# Reading a nanobody interface on a Lactococcus phage protein

The nanobody covers a patch of strands and neighbouring loops on a putative phage protein from Lactococcus. The surface is rich in threonine and asparagine, with a few charged side chains and a leucine lying among small glycines and alanines.

Target sequence: MTQLSSSSLLHPEAPQEPTGVTLNKTTLTLAVGAKETLTASVEPVDAEDKTVTWSSSDETIATVSAEGEVEIIAEGLANIIASTVNGKTATCAVTGSAA

Starting nanobody: QVQLVESGGGLVQPGGRLRLSCAASGFTFSDYILQWYRQSPGTERELVAAINEDGSLTDYGDSVKGRFTISRDNAKTTVYLEMNSLKPEDTATYYCSAPDEYREYWGRGTQVTVSS

Co-folded model of the target and the binder:
């Protein structure tokens, strides 16, 4: 048995999965027609896949782009959700106010 | 020292109703959006409902729309979740939360169990 045989039994370290995600803001109030970009930080810093998927609880009130840009569509309350590849989430409660 | 204390959880049969309360202290309650979240074992926490500062605006998760109602009483510094037509899928620990611009405050949760 050679040193190469011993080395070939080692498995690569499994990729670091996200353990959480945080947003730069957890509430946001903007007038109808205004935009603001939320920033998501995936933990840990060395996570293999730091992709964040954005969604809105009510797109008739507020939309969010793939880059995290929130746009207020109408007066109301909606929640913008950032999600990691393994389902960790963070939420920003967004209020749309009259222009 | 912010405190959020949930109560009103319990065991209920499918189709039943339950009312949760969350008593708040340590902050100016009327300045905060209030939220309810829930979490079942082995799952991630999910948003259930949210209500704005004066109670005029609400938002609900798709799975609870039409069955749950969030409300608040700013004089009593309390937020409520009225749960109707309960299903086994609603079984979870329910948490209230008070987000401000940069952080969130959380209660310890109250257990709701829906089973026949």

Nothing here is measured in a lab: the structures are predictions, and each effect is judged by a computed score for the interface. Numbering is sequential along each chain and follows no antibody scheme. Residues belong to the nanobody unless marked as the target's, and each mutant is built on and compared with the best design so far.

## E101N + E104D

Both mutations shorten glutamates in CDR3, the third binding loop. E101 forms a salt bridge with target K25 and backbone hydrogen bonds with target T26 and T27, while E104 rests against target T26.

The pair is predicted to be severely damaging, and the nanobody can no longer be placed reliably. Losing the salt bridge is a plausible cause, though either mutation could contribute.

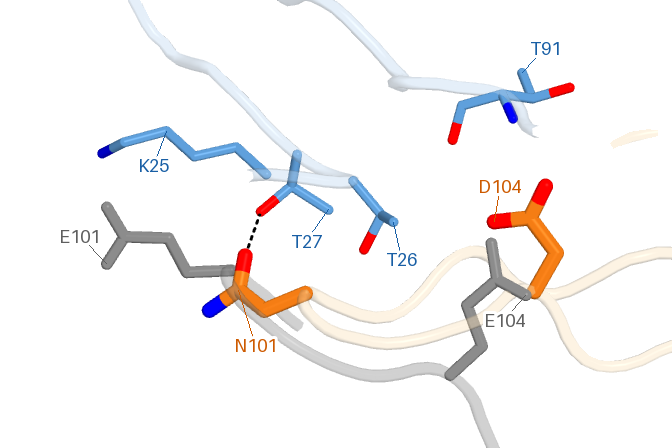
E101N + E104D near target K25, T26 and T27, with old side chains in gray, new ones in orange and target residues in blue. Throughout, dashed lines are the polar contacts of just the one model drawn; a bond that most other predictions lack is treated as absent in the text.

## S56R + E104Q

S56, in CDR2, has no lasting contact with the target and becomes arginine. E104, lying against target T26, keeps its length but loses its charge.

This mutant outperforms the start in silico and becomes the best design so far. R56 finds no consistent partner and Q104 only grazes target T26, so the contacts do not explain the gain.

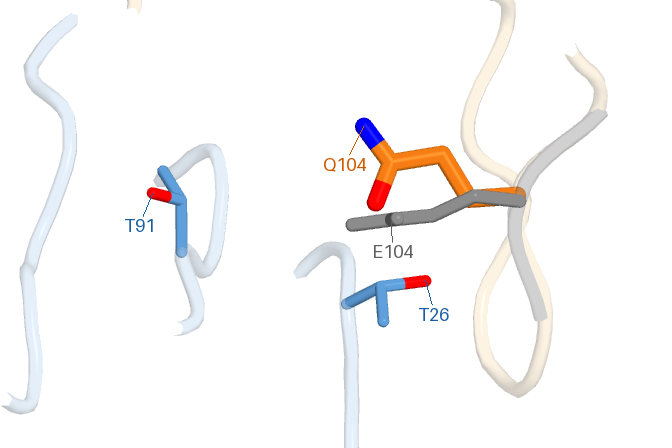
E104Q beside target T26 and T91.

## N52P + L57R + R103F

In CDR2, N52 brushes target L77 and L57 covers target G76. In CDR3, R103 makes a backbone hydrogen bond with target T26.

The mutant comes out far behind in the prediction, with no dependable binding arrangement. Proline may distort CDR2, and arginine may be a poor cover for a glycine.

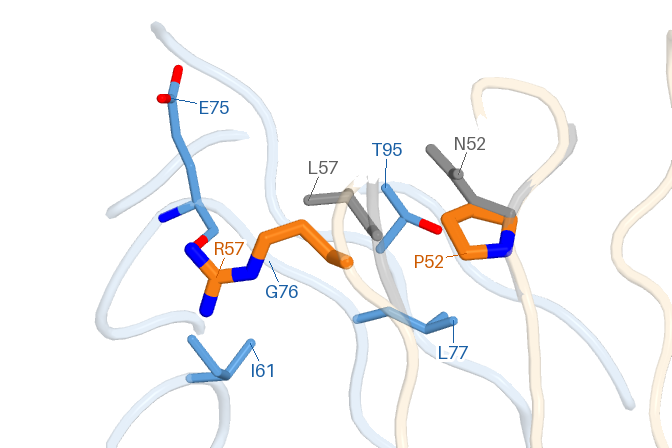
L57R + N52P laid onto the earlier design's pose, near target E75, G76 and L77.

## I51V + L57H + D100S

I51 skims target L77, L57 sits over target G76, and D100 makes backbone hydrogen bonds with target T26 and T27.

By the score, the combination is inferior. V51 and H57 keep the old contacts and I33 gains one with target L77, but S100 bonds only to target T26. Q35 also loses its hydrogen bond to target N79, and E44 its packing against target G87 and K88. These scattered losses may add up.

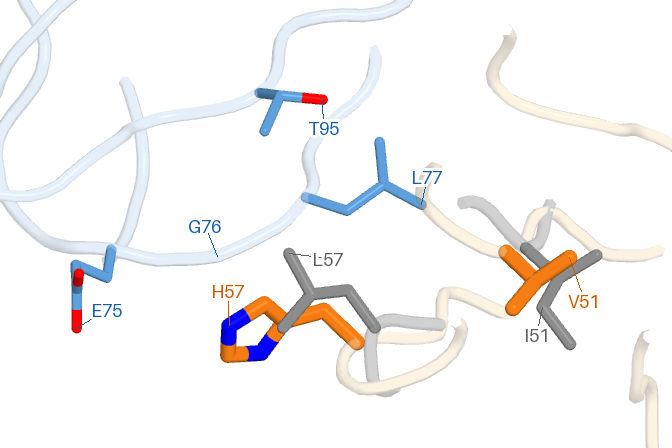
L57H + I51V near target G76 and L77.

## L57A + D59Y

L57, over target G76, shrinks to alanine. Tyrosine replaces D59, a CDR2 residue that hydrogen-bonds to target S57 and N79, leans on target L77 and lies near the like charge of target D58.

The mutant underperforms badly in silico. A57 still meets target G76, but Y59 merely rests against target S57, and hydrogen bonds from Q35 to target N79 and D100 to target T27 disappear. The ring may be too bulky for this polar spot.

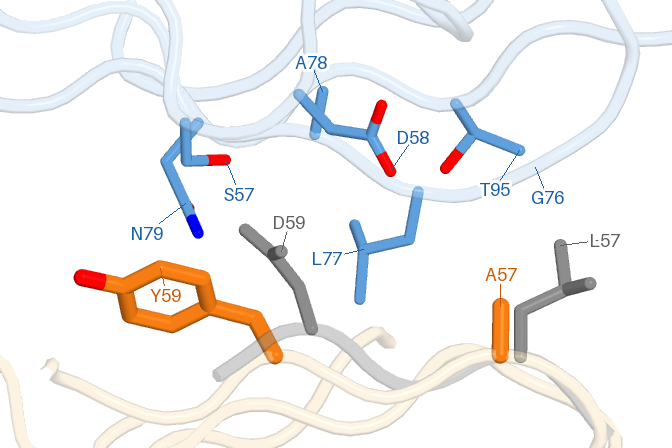
D59Y + L57A with target S57, G76, L77 and N79.

## I51W + D59H

Rings replace I51, at the edge of target L77, and D59, the hydrogen-bond partner of target S57 and N79.

The predicted damage is large, and no trustworthy complex emerges. Tryptophan might disturb the packing beneath CDR2, while histidine may not fit where aspartate does.

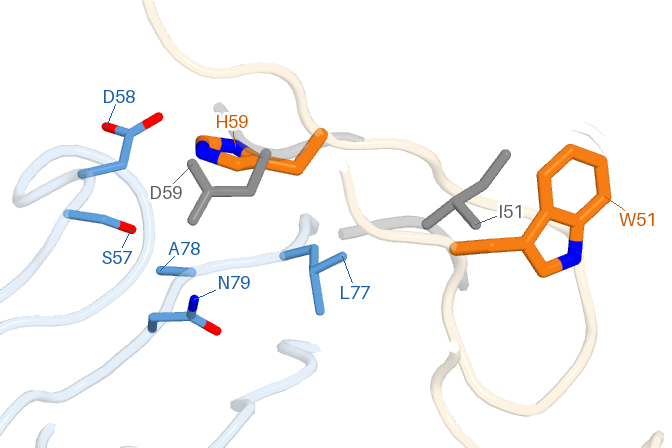
D59H + I51W near target S57, L77 and N79.

## T58A + Y102F

Both mutations remove a hydroxyl at the interface margin. T58 lightly touches target L77, and Y102 skims target N24, K25 and T26.

This pair comes out behind in the prediction. A58 still brushes target L77, F102 slips away from target K25, and D59 gains contact with target A78. Such small shifts offer no clear explanation.

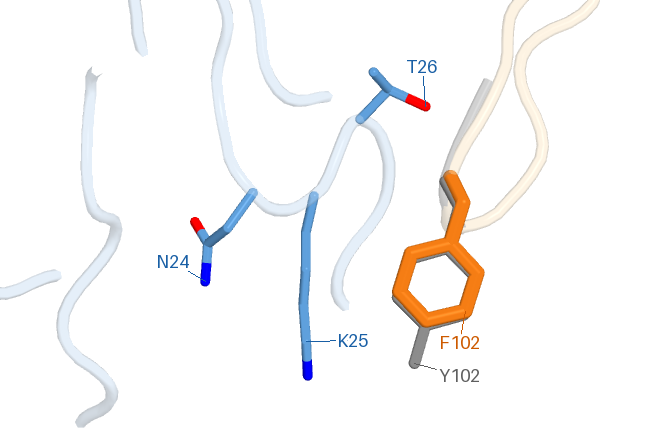
Y102F beside target N24, K25 and T26.

## I33M + L57P + T58I

I33, in CDR1, presses against target A93. L57 covers target G76, and T58 just reaches target L77.

The mutant is far inferior by the score, and its position on the target is uncertain. Proline could bend the CDR2 backbone, or the longer methionine could crowd target A93.

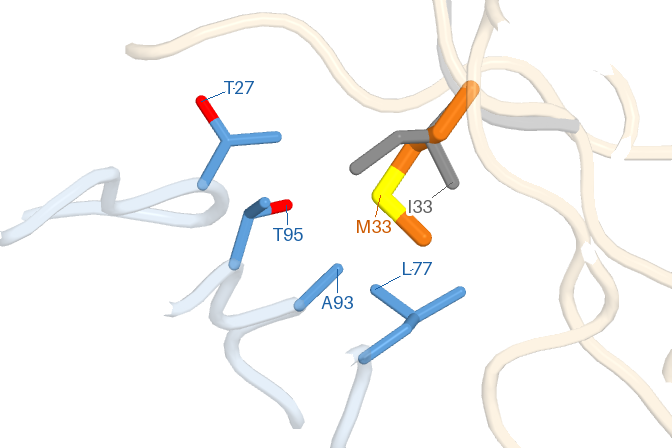
I33M laid onto the earlier design's pose, near target T27, L77 and A93.

## L57K + Y102D

Charges replace L57, over target G76, and Y102, which grazes target N24 to T26.

In silico the pair underperforms heavily, leaving no reliable pose. Together with the arginine mutant, this suggests that position 57 is a poor place for a positive charge, despite nearby target E75. Neither mutation is tested alone, however.

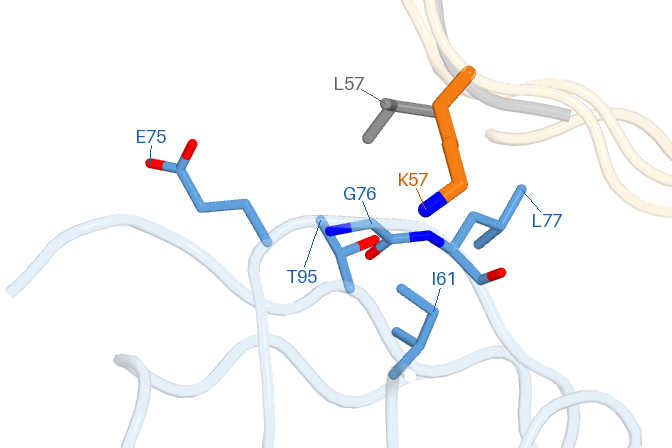
L57K laid onto the earlier design's pose, near target E75, G76 and L77.

## D59E + Y102F

D59, bonded to target S57 and N79, grows by one carbon. Y102, beside target N24 to T26, again loses its hydroxyl.

The pair is predicted to be tolerated, with no gain, and is not kept. E59 lies against target D58 and L77 without the old hydrogen bonds. New contacts may compensate: framework Y37 bonds to target N79, N52 settles against target L77, and L57 reaches target E75. Tolerance of Y102F here casts suspicion on T58A in the earlier pairing.

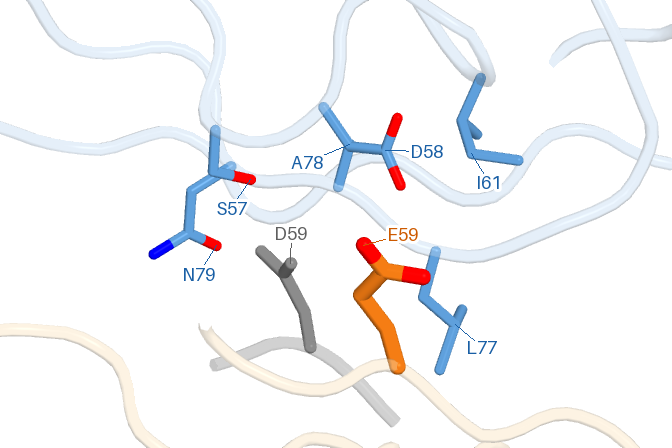
D59E among target S57, D58, L77 and N79.

## A50Q + L57F

Two CDR2 side chains grow: A50, which scarcely reaches target L77 and N79, and L57, which covers target G76.

The mutant comes out ahead in the prediction and is now the best design so far. Q50 rests on target L77 and hydrogen-bonds to the backbone of target A78, while F57 spans target E75 and G76. Glycine leaves backbone exposed, which suits a flat ring. The fuller coverage probably outweighs the loss of hydrogen bonds from Q35 and D59 to target N79, though the two mutations' shares cannot be separated.

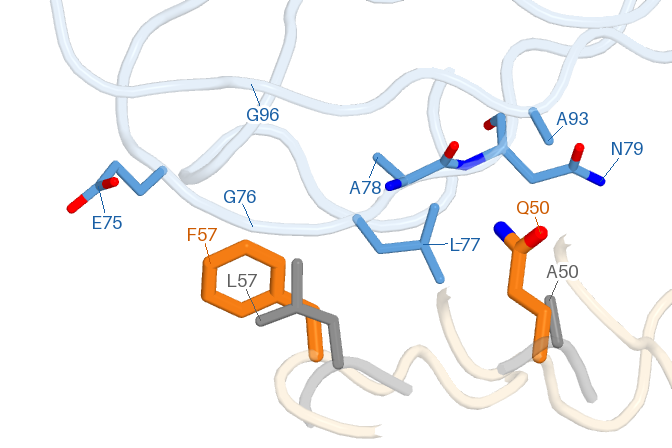
L57F + A50Q with target E75, G76, L77 and A78.

## I51F + N52H

I51 and N52, both in glancing contact with target L77, become aromatic.

The change is predicted to be highly damaging, and no convincing placement remains. Adjacent rings may crowd CDR2, although bulk alone would not explain the earlier setback with valine at position 51.

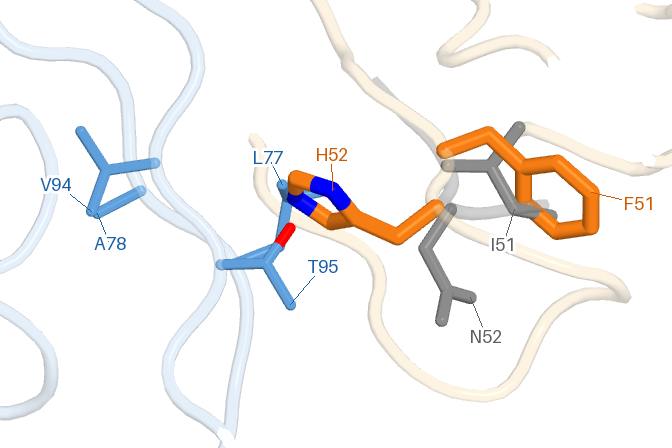
N52H + I51F laid onto the earlier design's pose, near target L77 and T95.

## I33Y + E101S

I33 now lightly touches target L77, A93 and T95, and E101 holds target T26 through backbone hydrogen bonds.

The mutant falls far behind in the prediction, without a well-defined complex. Tyrosine may be too large for its site. Serine can make the same backbone bonds as glutamate, but cannot offer a negative charge to target K25.

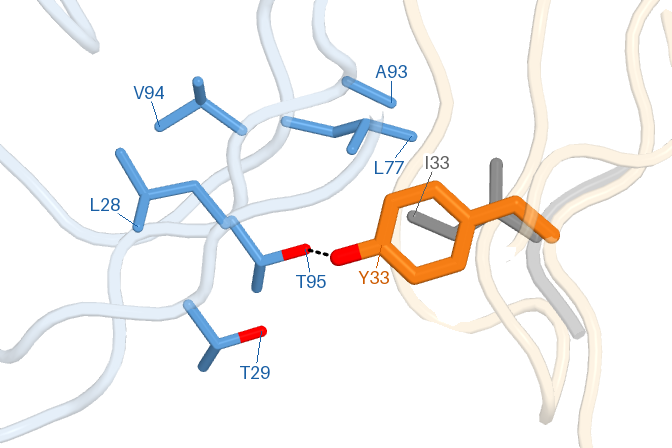
I33Y near target L77, A93 and T95.

## D59S + Y102R

D59 bonds to target S57 and the backbone of target N79, and lies against target L77 and A78. Y102 brushes target N24 and T26.

The score is about level, so the best design so far stays. S59 and R102 make only faint contacts. Q50 switches its hydrogen bond from target A78 to target N79, and R56 forms a salt bridge with target E75, which may offset the missing aspartate.

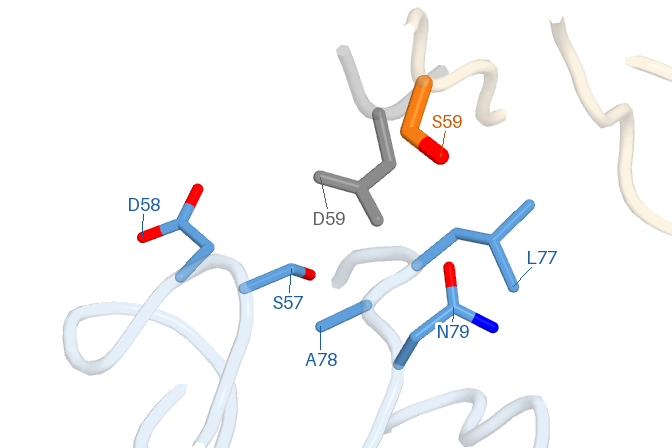
D59S near target S57, L77 and N79.

## T58L + D59W

Larger, hydrophobic residues replace T58, at the fringe of target L77, and D59, which links target S57 to the strand carrying target N79.

This mutant underperforms in silico. L58 has no stable contact, and W59 simply leans on target S57. Despite some new contacts elsewhere, framework residues Y37 and L47 lose their hold on target T91 and N79, respectively. A large ring at position 59 may shift the whole nanobody.

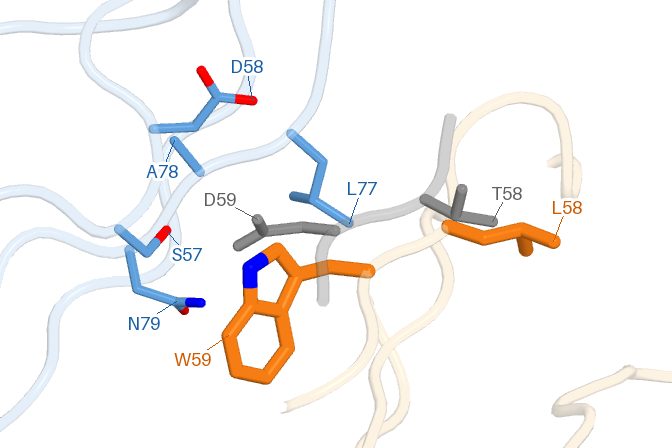
D59W + T58L near target S57, L77 and N79.

## I33V + L34M + P99A

In CDR1, I33 grazes target L77, A93 and T95, while L34 has no regular target partner. In CDR3, P99 sits against target T26 and T27.

The trio is predicted to be advantageous and becomes the best design so far. V33 fits against target T27 and A93, M34 stays out of contact, and A99 only skims the two threonines. D100 gains a backbone-to-backbone hydrogen bond with target T27 and F57 extends onto target L77 and T95, although Q50 loses its bond to target A78. Trimming positions 33 and 99 may let the surfaces settle closer, but no single mutation can take the credit.

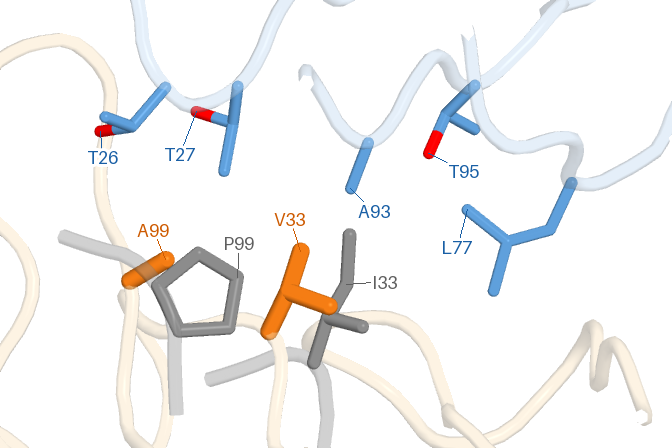
I33V + P99A with target T26, T27 and A93.

## F57W + Y102H

Each ring is exchanged for another. F57 covers target E75, G76, L77 and T95, and Y102 now rests on target K25.

The prediction is roughly a tie, and neither mutation is carried forward. W57 keeps all those contacts except target T95, while H102 lightly touches target N24 to T26. Either large aromatic seems able to cover the glycine.

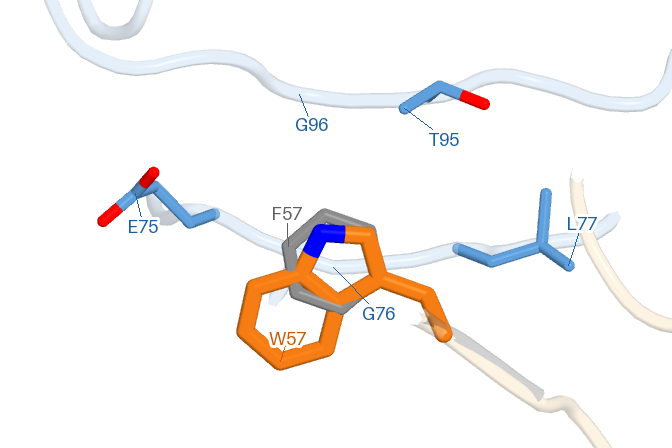
F57W near target E75, G76, L77 and T95.

## V33A + R103G

V33, against target T27 and A93, loses two methyl groups. R103, backbone-bonded to target T26, loses its side chain.

The result is markedly inferior by the score and is set aside. A33 no longer holds contact with the target. G103 keeps its bond, but E101 loses one to target T26 and Y102 no longer rests on target K25. Alanine probably leaves a gap, and glycine may loosen CDR3.

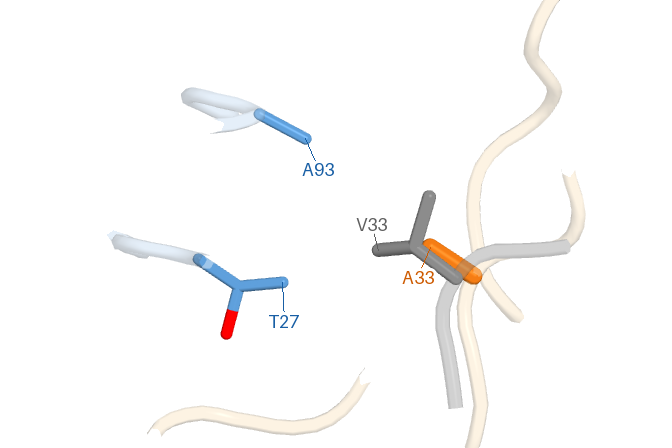
V33A beside target T27 and A93.

## What this target wants from a binder

The best design overall carries I33V + L34M + A50Q + S56R + L57F + P99A + E104Q. It far outperforms the start in silico, and its interface is predicted with confidence.

Final nanobody: QVQLVESGGGLVQPGGRLRLSCAASGFTFSDYVMQWYRQSPGTERELVAQINEDGRFTDYGDSVKGRFTISRDNAKTTVYLEMNSLKPEDTATYYCSAADEYRQYWGRGTQVTVSS

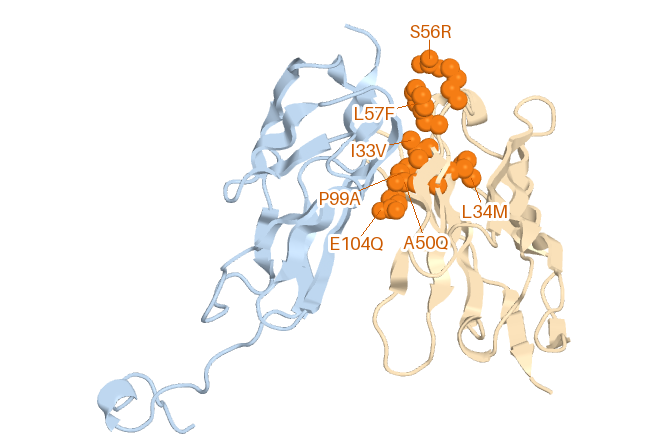
The final complex, with the target in pale blue, the nanobody in pale orange and side chains that differ from the start as orange spheres.

The predictions favor two main contact regions, although every preference is inferred from combined mutations. CDR2 covers target E75 to N79, with a large aromatic at position 57 over the glycine, and Q50 and N52 against target L77. Aspartate at position 59 supplies hydrogen bonds, though glutamate and serine appear acceptable.

CDR3 holds target T26 and T27 through backbone hydrogen bonds from D100, E101 and R103, and E101 also pairs with target K25. Alanine fits at position 99, and position 102 accepts several side chains. Between the two regions, valine at position 33 appears well sized for target T27 and A93. Framework Y37, E44 and L47 add contacts with target T91, K88 and N79, respectively.

The predictions disfavor designs with rings at position 59, positive or tiny side chains at 57, proline in CDR2, or alanine, methionine or tyrosine at 33. They also favor leaving I51, N52, T58, D100, E101 and R103 alone, since every mutant that alters one of them comes out behind.